User: The target is a YokE-like PH domain-containing protein from Flavobacteriaceae, with this sequence: MTIQEFLDKQTRECRILFQTLNKLILDYDKLVTVEVGSIMSVKEAFVYKQDDVFKYGLTATKNYFSYHSMVMYAFPEVLDTFKRQSKGIVFQKGCFNFNTLESINISSFRLFLEASSQRDFSPVIKHYKQKKK

The starting nanobody, numbered sequentially along its chain, is: QVQLVESGGGSVQAGGSLRLSCAASGVTSDLFRVGWFRQAPGKQREFVAAIILEVGLPYYADSVKGRFTITRDNAKNTMYLQMDSLKPEDTAVYYCNALELGSDMKAYEYWGQGTQVTVSS

Predicted structure:
């Protein structure tokens, strides 16, 4: 499934949300590519990879949207400021959940994306590539 | 299964030092990071320091940079946190933590039971 085929299937609100967040993610991280793929039980999601290793994800379920990040797992301190400045967002270890685009403080989210992209992801890539051998 | 046992906690005056130890067992090739978190009463658990095993480089929360030093003895599967220039705000339960990065998009964390650090004025 292509990105455009995925977007064409979505409601207007969902499409705008995915397009907005996708642009923000790609503005700050030039090393990732995006494709439609599976994240856990969600069969069709935006999957961001650096050197063929999962880095970020965007999912939608019936009840909420989620932003996923291996950087949040590996470098949990990147969340500190965004978490303190956020309302209406449910934070978990490697993701956060929200109901609408308006729940996201865009200024704080931009700073979070910048901090995430500045972390050296190569140790995570090396870890997974060594396991494939 | 990874098991973590902390030791070395205690009470100290402000400006003093403590050294925490964390003995690990059951480590596997999925182990990616070992480190320390802390939780003060009424606050959320926060990151303190860690070592990414693949590179061996330590990294620290801004609040402890220059005062805390994390090291690892690979031969003993033991990690240490040297805490210098301690402040009352460093008072917390300190937890040893290990992160395994397994199958795609899955990570598992393991925690010790914690060791109390109390820094009095």

Reply: All structures and binding effects here are computed, not measured.

User: Would the first trial, Y59W, strengthen the binder's predicted grip?

Reply: Yes, it strengthens predicted binding and gives the new working design. In CDR2, the binder's Tyr59 lies against target Phe75 and Glu77 and hydrogen-bonds to the Ala74 backbone. Tryptophan keeps that packing and bonds to Glu77 instead. Its broader ring and NH donor may suit this pair of aromatic and acidic neighbours.

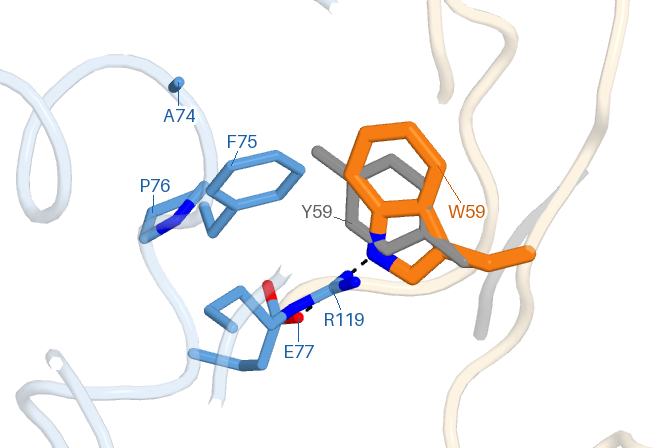
Y59W beside target Ala74, Phe75 and Glu77, with the old side chain gray, the new one orange and target residues blue. Dashes in these pictures mark polar contacts in a single prediction; the discussion ignores those that don't recur across predictions.

User: With S29T+L101S+A107L, would the modelled binder hold on more firmly?

Reply: No, far less firmly in the prediction, with no reliable bound arrangement. In the working design, binder Leu101 nestles against target Met70, His127 and Tyr128, Ala107 rests on target Tyr73, and Ser29 grazes target His127. Serine may strip away hydrophobic packing at 101, or leucine may crowd 107, but the effects cannot be separated.

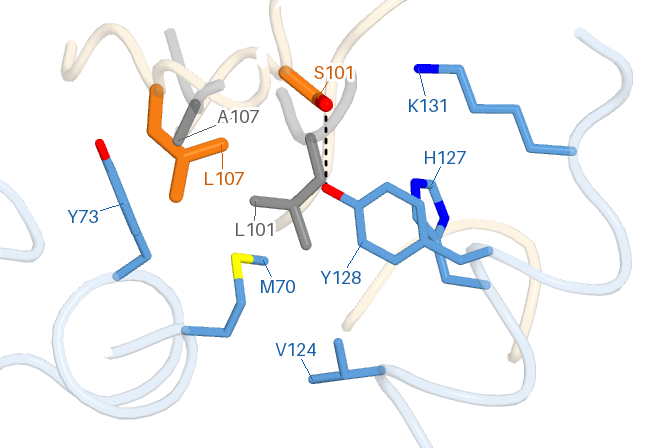
L101S+A107L among target Met70, Tyr73, His127 and Tyr128.

User: After E54V+W59Y+A107G, is the binder expected to attach better?

Reply: No, it is expected to attach much less well. Binder position 54 trades packing on target Lys126 and a hydrogen bond to Gln130 for packing on Val124 and His127. The restored Tyr59 only skims the target, and Gly107 lacks the methyl that met target Tyr73. Binder Arg33, Phe37 and Leu101 also lose contacts, suggesting a wider loosening.

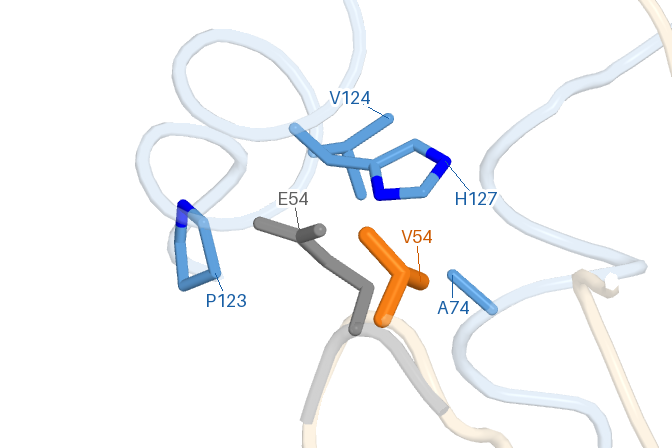
E54V near target Val124 and His127, with the old binder laid onto the new pose.

User: How does L31N+E54D+L99M change predicted affinity?

Reply: It probably lowers it sharply, and no convincing complex is predicted. Beforehand, binder Leu31 brushes target His127, Glu54 reaches target Lys126 and Gln130, and Leu99 sits against target Tyr73. Aspartate may be too short, or methionine may fit that ring poorly, though neither is tested alone.

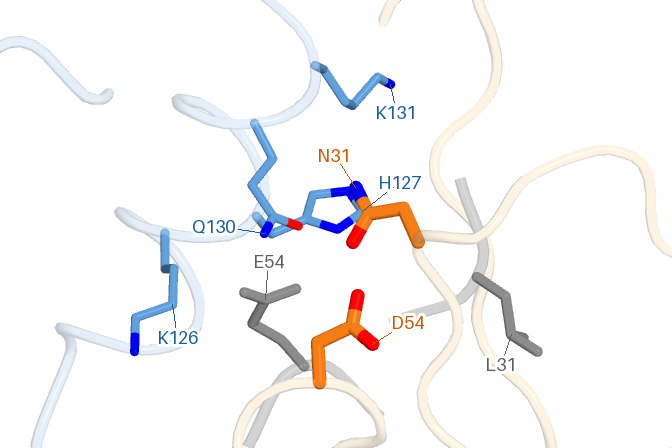
L31N+E54D laid onto the earlier pose, near target Lys126, His127 and Gln130.

User: Would S29T+V55K+L101N tighten the modelled grip?

Reply: No, it greatly weakens the modelled grip and leaves the binder's placement uncertain. Binder Ser29 is peripheral, but Val55 covers target Pro123, and Leu101 meets target Met70, His127 and Tyr128. Putting charged or polar groups at these nonpolar contacts is a plausible cause.

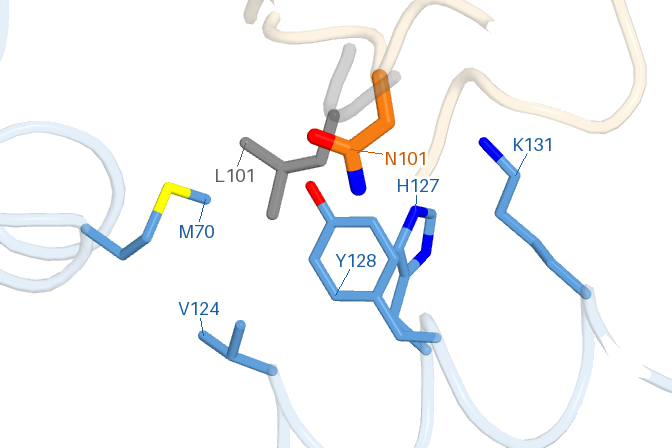
L101N laid onto the earlier pose, beside target Met70, His127 and Tyr128.

User: Would F32L give a firmer predicted hold?

Reply: No, the predicted hold is far weaker, with no dependable pose. The binder's Phe32, in CDR1, contacts target Ala74, Pro123, Val124 and His127, bridging two stretches of the chain. Leucine is also hydrophobic, so the ring's size and flat shape appear to matter.

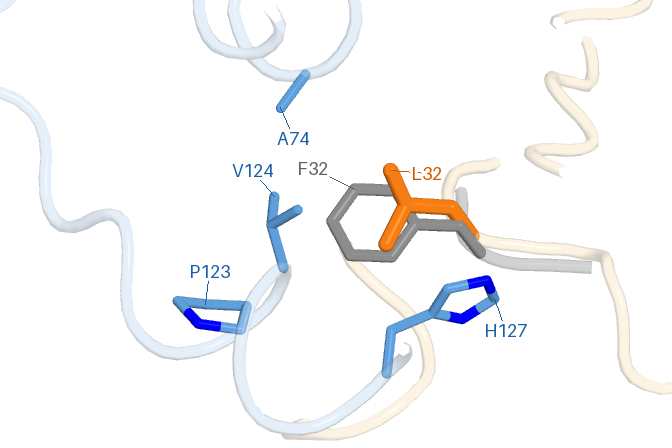
F32L among target Ala74, Pro123, Val124 and His127.

User: Does the modelled binder attach better after D104G+E109D?

Reply: Yes, it is predicted to attach better, and both CDR3 mutations join the working design. Asp104 has no lasting target contact, while Gly104 grazes target Tyr128. Shortening binder Glu109 reduces its salt bridge with target Lys93 to a light touch. These contacts do not explain the gain, although glycine might let the loop settle more easily.

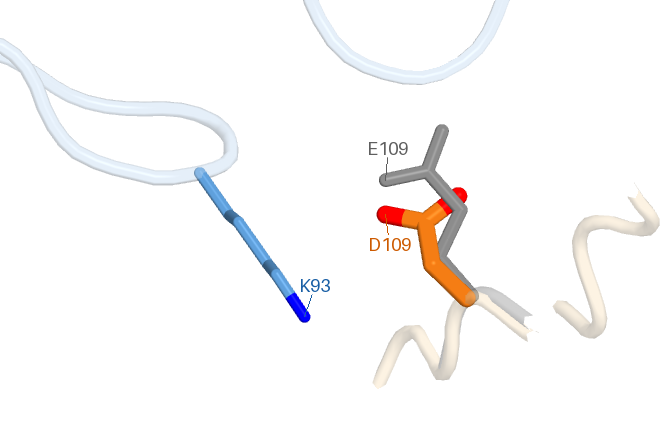
E109D beside target Lys93.

User: What does L101Y do to computed affinity?

Reply: It probably lowers it greatly, as the computed complex becomes unreliable. Binder Leu101 fits against target Met70, His127 and Tyr128 while its backbone hydrogen-bonds to His127. Tyrosine may be too bulky or too polar for that space.

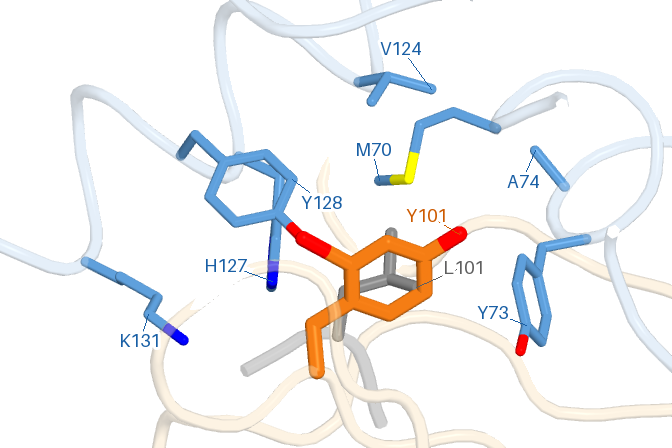
L101Y among target Met70, His127 and Tyr128.

User: Would D30L+E54W+D109E strengthen the predicted grip?

Reply: No, it weakens the predicted grip severely, and no clear binding mode emerges. Leucine cannot keep binder Asp30's salt bridge to target Lys131, and tryptophan replaces Glu54 beside target Lys126. Removing acids that face lysines plausibly hurts. Binder Glu109 is tolerated in earlier designs, making it a less likely cause.

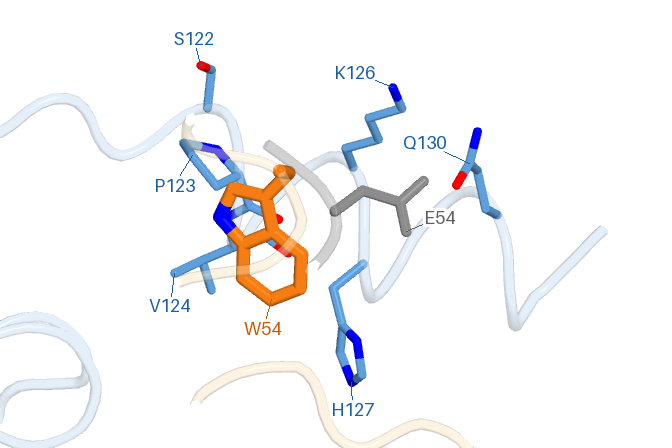
E54W laid onto the earlier pose, near target Pro123, Lys126 and Gln130.

User: With G102L+S103E+K106G, is the binder expected to hold more firmly?

Reply: Yes, far more firmly by prediction, so this becomes the working design. In CDR3, Leu102 keeps glycine's backbone hydrogen bond to target Tyr128, and Glu103 gains a faint contact with that ring. Gly106 skims target Met70, Tyr73 and Tyr128, where lysine brushed only Tyr128. Meanwhile binder Val55 loses its packing on target Pro123, and Leu101 loses its packing on target Met70 and its backbone bond to His127. The contacts leave so large a gain unexplained; a more favorable loop shape is one possibility.

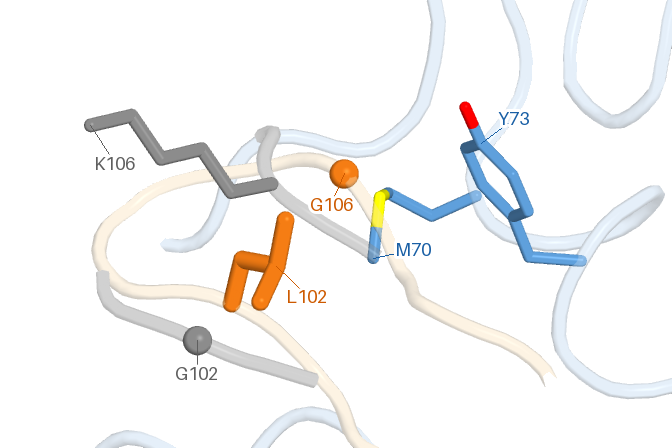
G102L+K106G with target Met70 and Tyr73.

User: After F32T+G104W, is predicted attachment better?

Reply: No, predicted attachment is much poorer, without a trustworthy pose. Small, polar threonine probably cannot replace binder Phe32 against target Ala74, Pro123, Val124 and His127, which fits the F32L result. Tryptophan also adds bulk where binder Gly104 lightly meets target Phe54 and Tyr128, so either mutation may contribute.

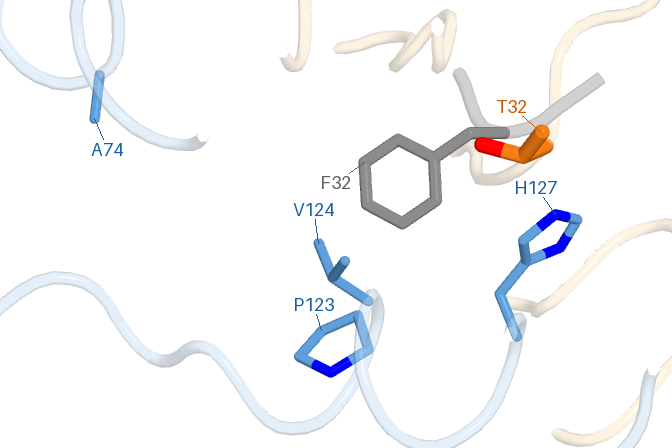
F32T among target Ala74, Pro123, Val124 and His127.

User: How does D30S+W59Y affect modelled affinity?

Reply: Modelled affinity falls steeply. Binder Asp30's salt bridge with target Lys131 gives way to glancing contacts from serine. Binder Tyr59 still lies on target Phe75 but bonds to the Ala74 backbone instead of Glu77, and binder Arg33 loses its packing on target Pro76. The first trial suggests that losing tryptophan costs something, and the missing charge pair may add to it.

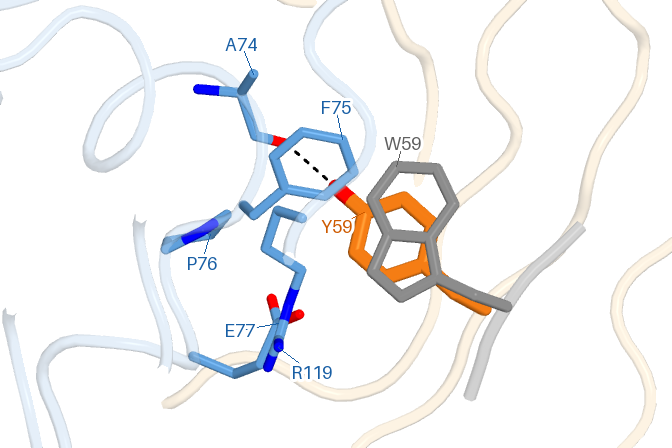
W59Y beside target Ala74, Phe75 and Glu77.

User: Would R33V+E54S+L99P improve the computed grip?

Reply: No, the computed grip is far weaker, with no settled placement. Valine cannot make binder Arg33's hydrogen bonds to the target backbone at Tyr73 and Ala74. Serine lacks the charge and reach that link binder Glu54 to target Lys126 and Gln130. Proline may also distort CDR3 where Leu99 meets target Tyr73.

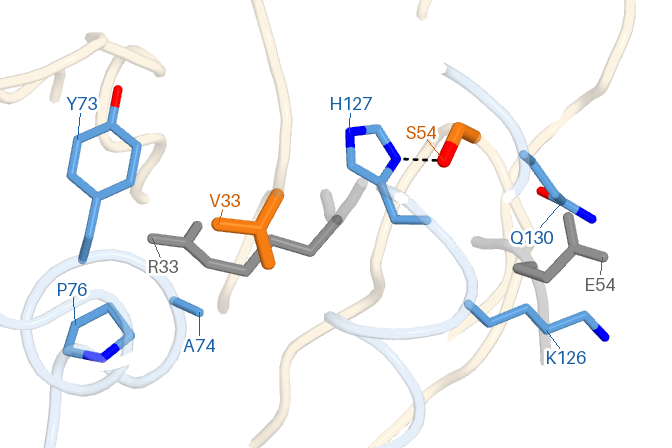
R33V+E54S with target Tyr73, Ala74, Lys126 and Gln130.

User: With V55N+E103D, would the modelled hold be firmer?

Reply: No, it is predicted to be about as firm as before, so the working design stays. Binder position 55 swaps a marginal contact with target Lys126 for one with Pro123. Binder Asp103 forms a salt bridge to target Lys131, where glutamate only grazed Tyr128. That bridge may add little, or V55N may offset it.

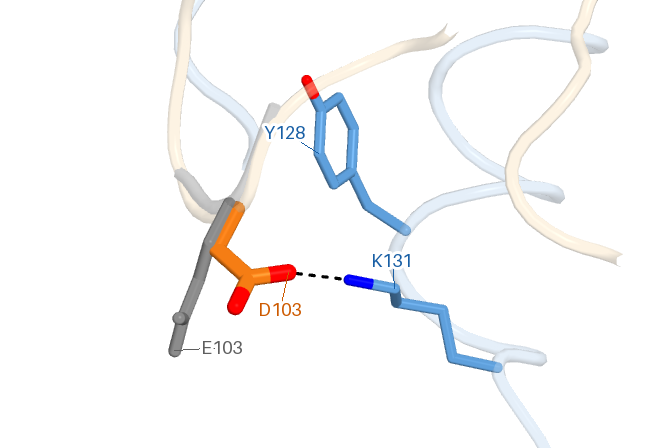
E103D near target Tyr128 and Lys131.

User: Is the binder predicted to attach better after R33T+L99R+G104R?

Reply: No, it is predicted to attach less well. Binder Thr33 loses arginine's bonds to the backbone of target Tyr73 and Ala74. Arg99 replaces leucine's packing on target Tyr73 with a bond to its backbone and contact with Pro76, but brings positive charge near target Lys93. Binder position 104 remains marginal. The lost bonds and repulsion may outweigh the extra packing gained by binder Phe32 and Leu101.

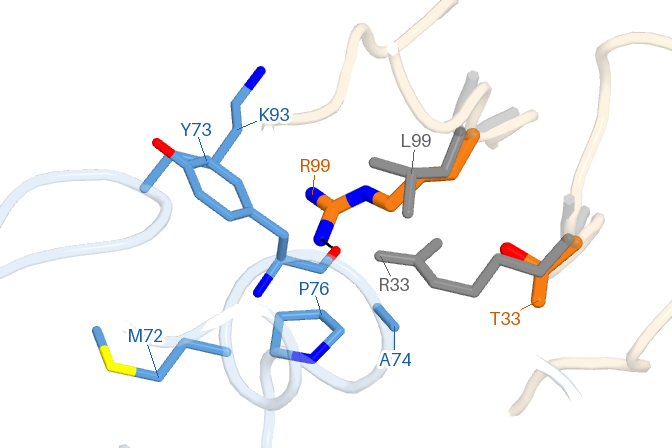
R33T+L99R near target Tyr73, Ala74, Pro76 and Lys93.

User: Which design is best overall?

Reply: The one carrying Y59W+G102L+S103E+D104G+K106G+E109D is predicted to bind far better than the start, with a confidently modelled interface.

Its sequence is: QVQLVESGGGSVQAGGSLRLSCAASGVTSDLFRVGWFRQAPGKQREFVAAIILEVGLPWYADSVKGRFTITRDNAKNTMYLQMDSLKPEDTAVYYCNALELLEGMGAYDYWGQGTQVTVSS

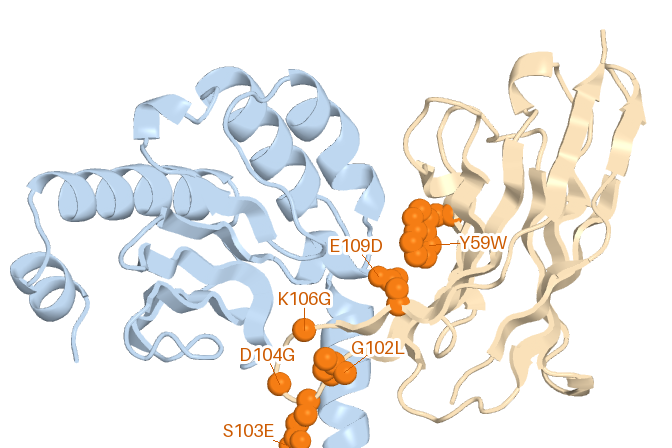
The whole final complex, with the target pale blue, the binder pale orange and side chains that differ from the start as orange spheres.

User: What does this target want from a binder?

Reply: The predictions favor well-fitted hydrophobic side chains on the binder: aromatic Phe32 between target Ala74 and the helix bearing His127, Trp59 against target Phe75 and Glu77, and Leu101 against target His127 and Tyr128. Single mutations support these choices. Binder Phe37, Phe47, Ile52 and Met105 add packing but are untested.

On the less direct evidence of combined mutations, they favor acidic binder residues at 30 and 54 facing target Lys131 and Lys126, Arg33 bonding to the target backbone, and nonpolar Leu99 and Ala107 on target Tyr73. They also favor a CDR3 with Leu102, Glu103, Gly104, Gly106 and Asp109, though none earns individual credit.

They argue against shrinking the ring at binder position 32, making 101 polar or bulkier, removing the acids that face the lysines, or placing positive charge near target Lys93.